Researcher: The target is the PTS system cellobiose-specific IIA component from Breznakia, or possibly one domain of it: MSKYEMEAFQIILHSGNARSSAYEAIASARNDDLGIANTKIEEARNEIVLAQKEHAKLLQRSTVENMEIDLLMMHAEDHVASSQVAVDLIQEMIRMYERFGDQHG

The starting minibinder is: SEAEDRADARQLEEIARQMPRRSDDPEQRRRFERMIDDAIRDAGGDARKAIEGLREIIYEIIAALF

Backbone model:
């Protein structure tokens, strides 16, 4: 098994968790559950931090060990980048719900 | 080494058991969990067999949910 497969799997896992939590957060905000929404977005941010930590380990290892980039690593990097954008955008949407109140429909 | 293989198998199991949580379908989550249980049982204590089985399951989960 590739030594770096484990790190890539963890990046994918935490990035996916972050995105899922962010989607749960905006769904909660839409249902006027702003307390739950804020809890879920905080969980999403924590998962992004974990994904970024694993990504930093992978980048440091690849520099030292002259590692070849493969499709799994590219997939993992795409996940962390897209999930970070999703979390940032959803946080702004939640702030809009907090400022203007909930609108159904 | 055998010790390294056992550590790797444990780490892969930890990852594999967390990934199905991304699914909104409880039946799909249960199916993946059963696949993990079966892979470990089928390995019969052989760490390399467990690694290979868990790797295959993780790739399948990534394809389905990630």
């Amino acid at each position: 098994m590739s030594k770096y497969e484990m790190e890539a799997f963890q990046i994918i896992l935490h990035s996916g968790n972050a995105r899922s939590s962010a989607y749960e957060a905006i769904a909660s905000a839409r249902n006027d559950d702003l307390g739950i929404a804020n809890t879920k977005i905080e969980e999403a941010r924590n998962e992004i931090v974990l994904a970024q930590k694993e990504h930093a380990k992978l980048l440091q290892r690849s520099t030292v060990e002259n590692m070849e980039i493969d499709l799994l690593m590219m997939h993992a990097e795409d996940h962390v980048a897209s999930s970070q954008v999703a979390v940032d955008l959803i946080q702004e949407m939640i702030r809009m719900y907090e400022r203007f109140g909930d609108q159904h429909g | 080494s055998e010790a390294e293989d056992r550590a790797d198998a444990r780490q892969l199991e930890e990852i594999a058991r967390q990934m199905p949580r991304r699914s909104d379908d409880p039946e799909q989550r249960r199916r993946f969990e059963r696949m993990i249980d079966d892979a470990i049982r089928d390995a019969g204590g052989d760490a390399r067999k467990a690694i290979e089985g868990l790797r295959e399951i993780i790739y399948e989960i990534i394809a389905a949910l990630f």

Modeller: All structures and binding effects here are computed, not measured.

Researcher: The first candidate is Q18I+I62F. Binder Q18 rests against target L13, and binder I62 against target F9 and I12. What happens?

Modeller: The pair is expected to hurt badly. No reliable pose emerges, so neither change can be singled out.

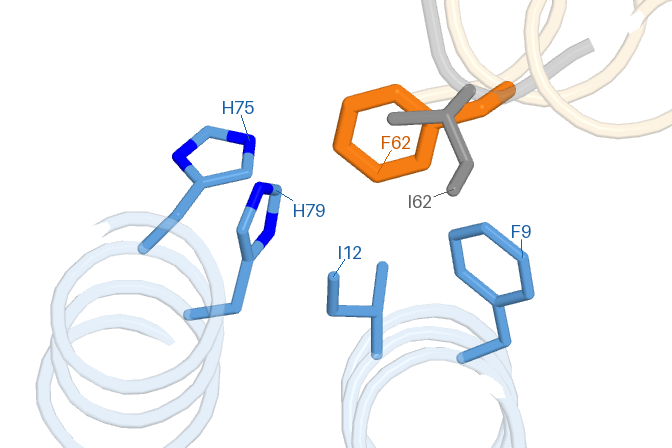
Binder change I62F near target F9, I12, H75 and H79, with the old side chain gray, the new one orange and target residues blue. Dashes in these pictures mark polar contacts in a single prediction; a bond that most other predictions lack is treated as absent in the text.

Researcher: And A3E+Y59L? A3 has no lasting target contact, while Y59, in helix 3, hydrogen-bonds to target E5 and touches F9 and L72.

Modeller: This is expected to help, and becomes the best design so far. L59 keeps only target F9, and E3 makes no contact. A smaller side chain may fit better at 59, but the changes share the credit.

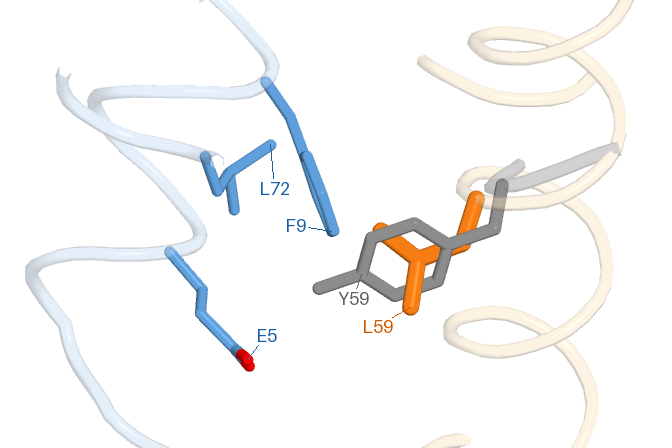
Y59L beside target E5, F9 and L72.

Researcher: What about F66L? This terminal phenylalanine contacts target I12, G16 and H79, with a backbone hydrogen bond to H79.

Modeller: It is expected to hurt. L66 touches only target H75, and binder R22 loses its hydrogen bonds. The ring may steady this end of the interface.

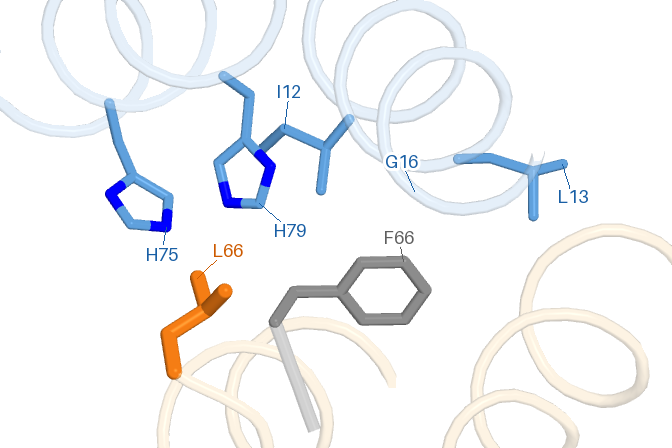
F66L with target I12, G16, H75 and H79.

Researcher: Next is R22H, in helix 1. The arginine hydrogen-bonds to target S20 and the backbone of G16.

Modeller: Histidine is expected to help, and is carried forward. It lies against target G16 and N17, hydrogen-bonding to N17. Being shorter and mostly neutral, it probably also suits a patch bordered by positively charged target R19.

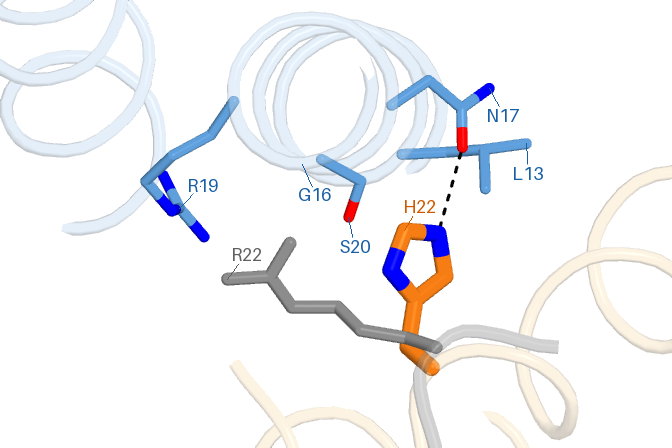
R22H with target G16, N17, R19 and S20.

Researcher: How about H22R+F66N? H22 holds target G16 and N17. F66 now touches target I12 and H79, and its backbone bonds to H75 and H79.

Modeller: Together they are expected to hurt. R22 loses target N17 and approaches the like charge of R19, while N66 only grazes the two histidines. Either could be responsible.

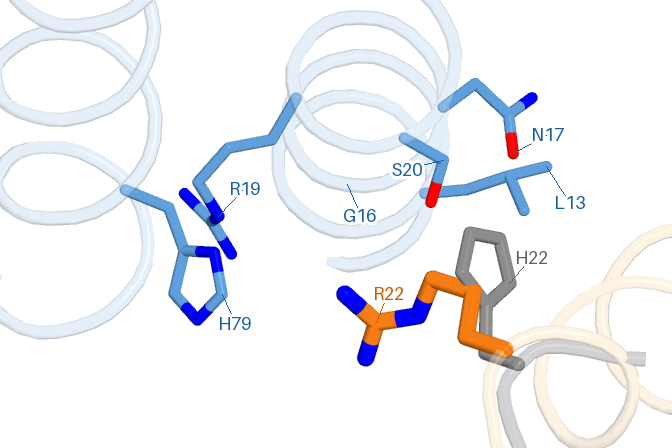
H22R near target G16, N17, R19 and S20.

Researcher: And H22F+L59Y, replacing the partners of target G16 and N17, and of F9, respectively?

Modeller: That is expected to hurt. F22 touches target L13, G16 and N17 but cannot make the hydrogen bond. Y59 regains its original contacts, so more contact need not mean better predicted binding.

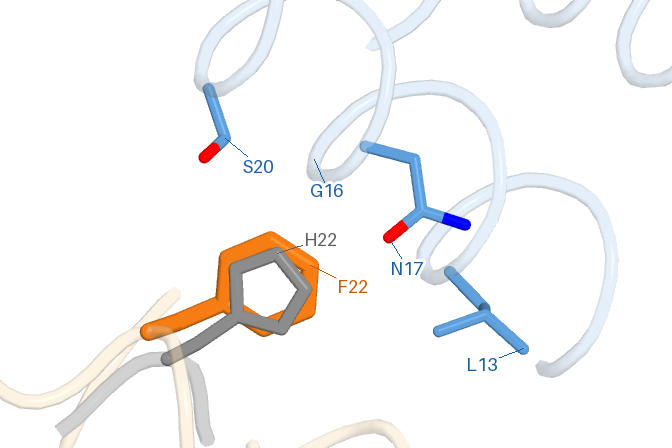
H22F with target L13, G16 and N17.

Researcher: What does R55F do? R55, in helix 3, lies along target M1, E5 and F9 and forms a salt bridge with E5.

Modeller: It is expected to hurt severely, leaving no dependable pose. Phenylalanine cannot pair with the glutamate, which may be the reason.

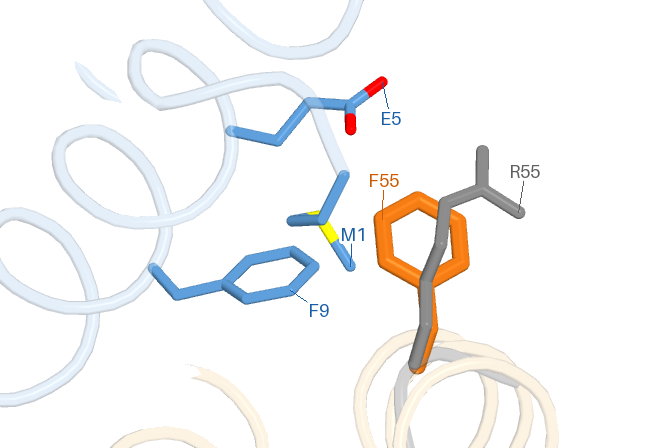
R55F near target M1, E5 and F9.

Researcher: Consider H22R+G53A. H22 bonds to target N17, and G53 has no stable target contact.

Modeller: These are expected to hurt. A53 stays off the interface. R22 bonds to the target's G16 backbone but again nears R19, making repulsion and the lost N17 bond plausible causes.

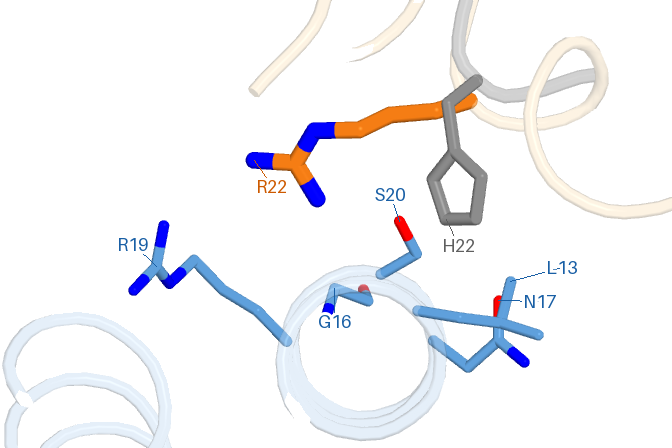
H22R beside target G16, N17 and R19.

Researcher: What about I62F alone, where isoleucine meets target F9 and I12?

Modeller: It is expected to hurt greatly. F62 keeps both partners, but binder M19 leaves target L13, and binder F66 loses both backbone hydrogen bonds. The bulkier ring probably pushes its neighbours out of place.

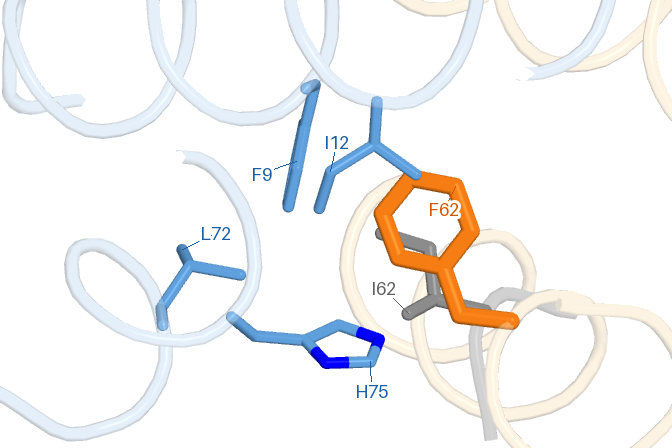
I62F with target F9, I12, L72 and H75.

Researcher: Now L12F+L59I. Binder L12 touches target M1, M6 and F9, and L59 touches F9.

Modeller: The combination is expected to hurt. I59 keeps target F9, but both F12 and binder R55 lose target M1. The ring may disturb that corner, though isoleucine's different branching could also matter.

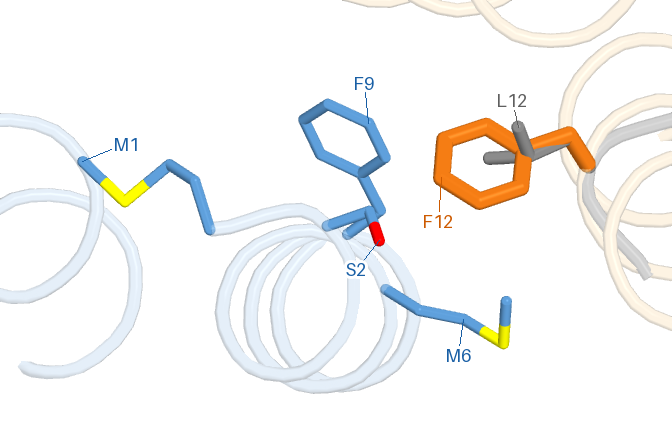
L12F with target M1, M6 and F9.

Researcher: And P20A+E60Q, where neither residue consistently touches the target?

Modeller: They are expected to help, giving a new best design so far. Both remain off the interface, but binder M19 gains target F9 and I12. Removing proline may regularize helix 1, although E60Q, which removes a negative charge, could contribute.

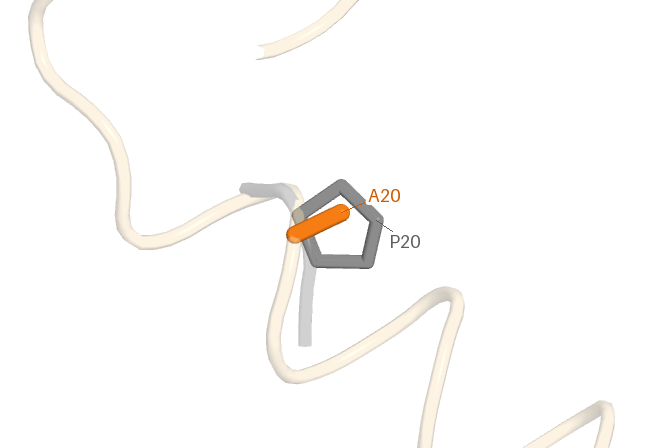
P20A, with no target residue close enough to draw.

Researcher: How does H22I+I62N fare? H22 sits on target G16 and N17, and I62 on F9 and I12.

Modeller: It is expected to hurt considerably. I22 retains only target G16, and N62 swaps its nonpolar contacts for a hydrogen bond to H75. Binder M19 and F66 also lose target I12, suggesting that the hydrophobic centre loosens.

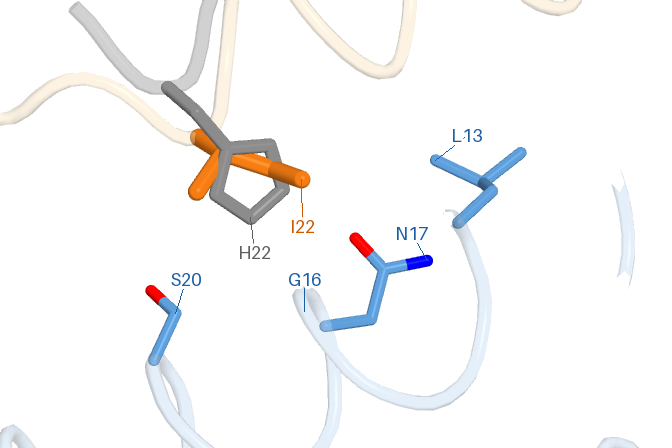
H22I near target L13, G16 and N17.

Researcher: Then I51V+I62D? I51 touches target M1, and I62 again starts on F9 and I12.

Modeller: This is expected to hurt. V51 keeps target M1, whereas D62 leaves F9 and I12 to bond with H75. A charged group probably suits that oily patch poorly.

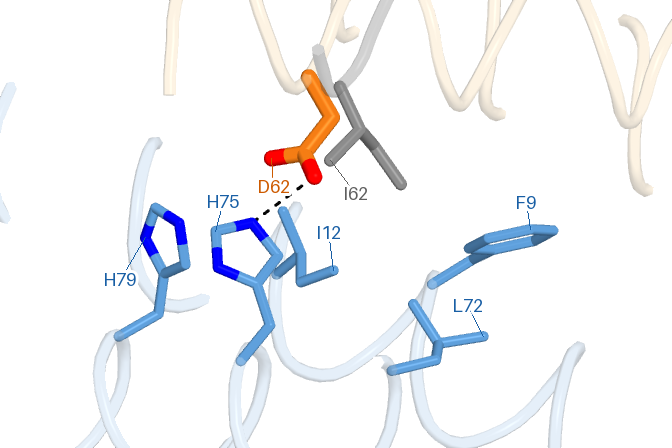
I62D with target F9, I12 and H75.

Researcher: What of Q18L+I62F? Q18 contacts target L13, and I62 contacts F9 and I12.

Modeller: They are expected to hurt heavily, and no convincing pose forms. I62F is similarly damaging alone, so this says little about Q18L.

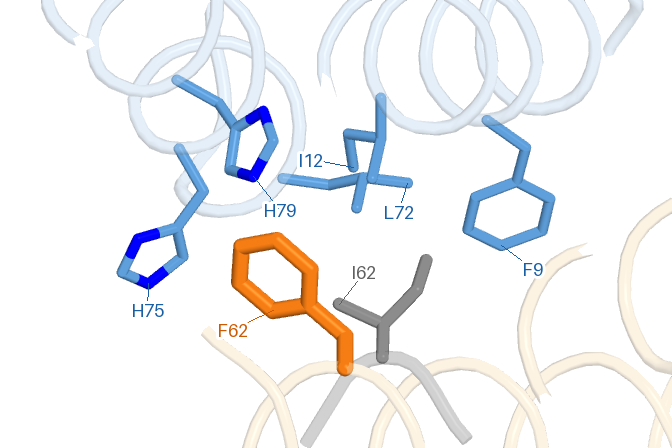
I62F near target F9, I12, H75 and H79.

Researcher: And Q11M+L59K? Q11 leans on target M6, and L59 on F9.

Modeller: Predicted binding is essentially unchanged, and the best design so far stays. M11 keeps target M6, while K59 keeps F9 and adds a salt bridge with E5. The contacts do not explain why that brings no gain.

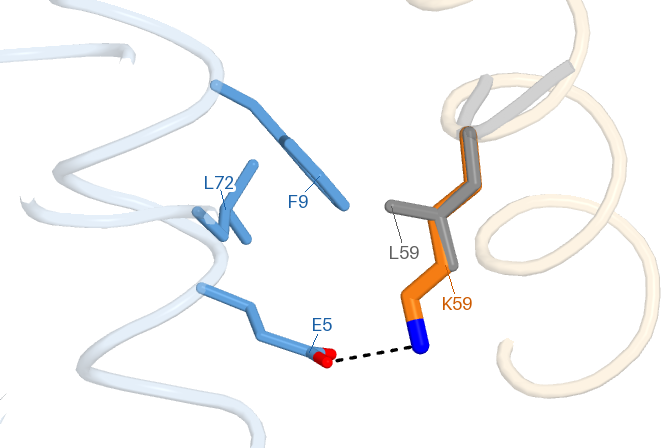
L59K with target E5, F9 and L72.

Researcher: What does H22M do, given histidine's contacts with target G16 and N17?

Modeller: It is expected to hurt. Methionine touches both but loses the N17 hydrogen bond, which suggests that filling the space is not enough.

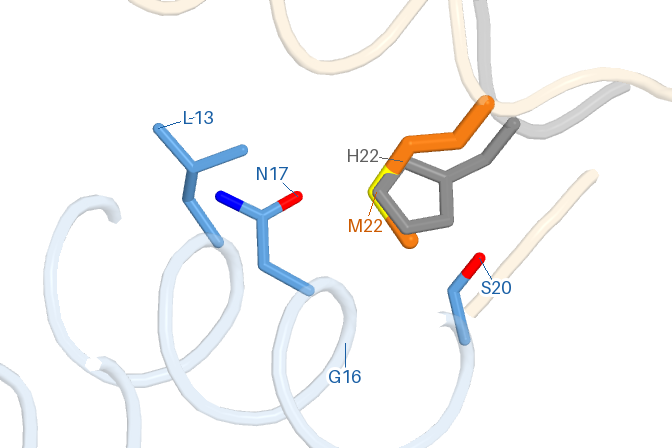
H22M beside target L13, G16 and N17.

Researcher: Take I15K+Q18D, in helix 1. I15 contacts target F9, Q10 and L13, and Q18 contacts L13.

Modeller: These are expected to hurt sharply. The binder adopts another pose, with K15 on target L89 and D18 making no lasting contact. Charges facing the nonpolar F9 and L13 probably disfavor the original placement.

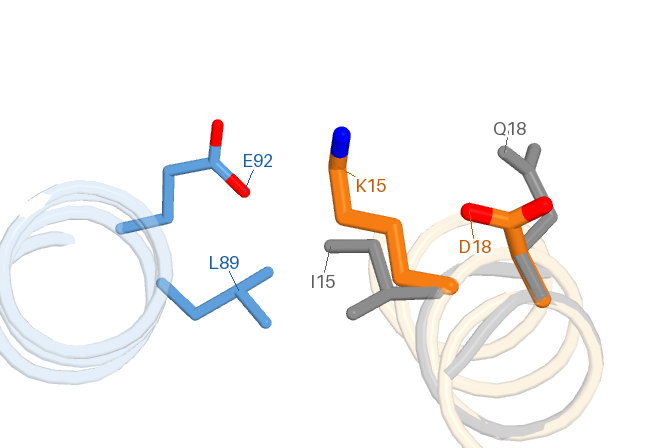
I15K+Q18D with target L89 and E92, the old binder laid onto the new pose.

Researcher: How about R55P, replacing the arginine that touches target M1 and F9 and pairs with E5?

Modeller: It is expected to hurt a great deal. P55 keeps target M1 and F9 but loses the salt bridge, and binder H22 loses packing against target N17. Proline may also distort helix 3.

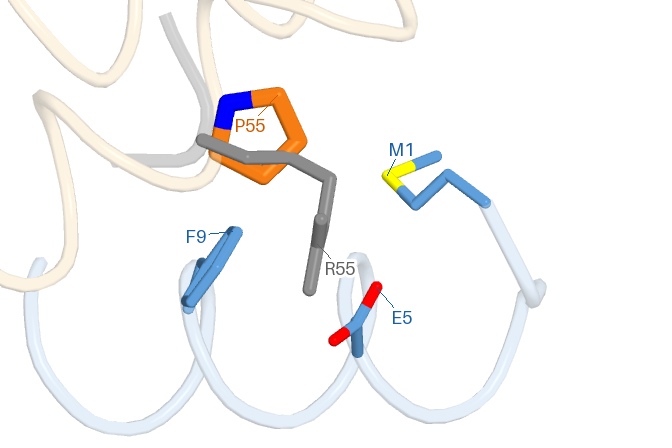
R55P with target M1, E5 and F9.

Researcher: And R55Q, at that same partner of target M1, E5 and F9?

Modeller: Glutamine is expected to hurt badly, with no trustworthy pose. It is polar and suits helices, so the likeliest common cause across the three replacements is losing the charge pair with target E5.

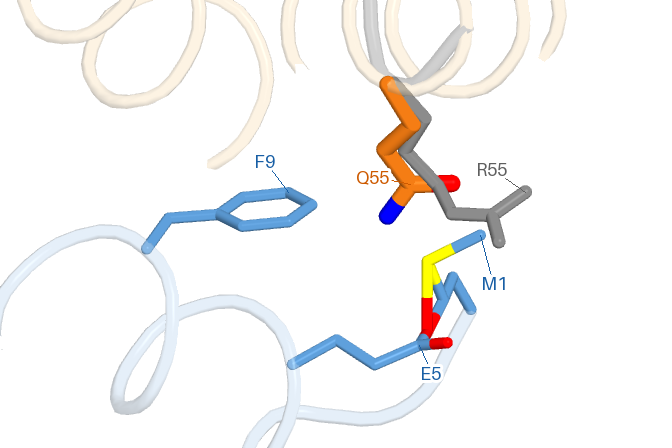
R55Q near target M1, E5 and F9.

Researcher: Which design is best overall?

Modeller: The one carrying A3E+P20A+R22H+Y59L+E60Q, which is predicted to bind far better than the start, with a confidently modelled interface: SEEEDRADARQLEEIARQMARHSDDPEQRRRFERMIDDAIRDAGGDARKAIEGLREIILQIIAALF

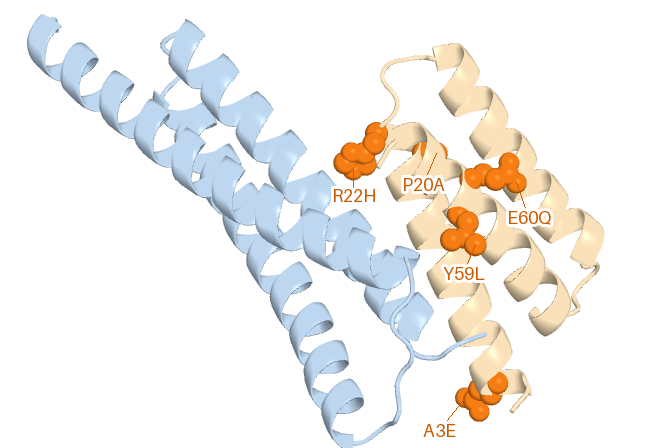
The final complex, with the target pale blue, the binder pale orange and side chains that differ from the start as orange spheres.

Researcher: What does this target want from a binder?

Modeller: The predictions favor a nonpolar centre, with binder L12, I15, M19, I58, L59 and I62 covering target F9 and its neighbours M6, I12 and L13. Position 62 prefers isoleucine to a bulky ring and, judging from paired changes, to polar groups. Position 59 appears more tolerant, accepting leucine or lysine.

At one end, they favor arginine at binder 55, paired with target E5. At the other, they favor histidine at 22, hydrogen-bonded to target N17, and phenylalanine at 66, against target I12 and H79. Alanine at 20 with glutamine at 60 is favored despite making no steady contact.

They argue against removing the charge at 55, putting arginine near target R19 or a purely nonpolar residue at 22, shrinking 66, and charging 15 and 18 together.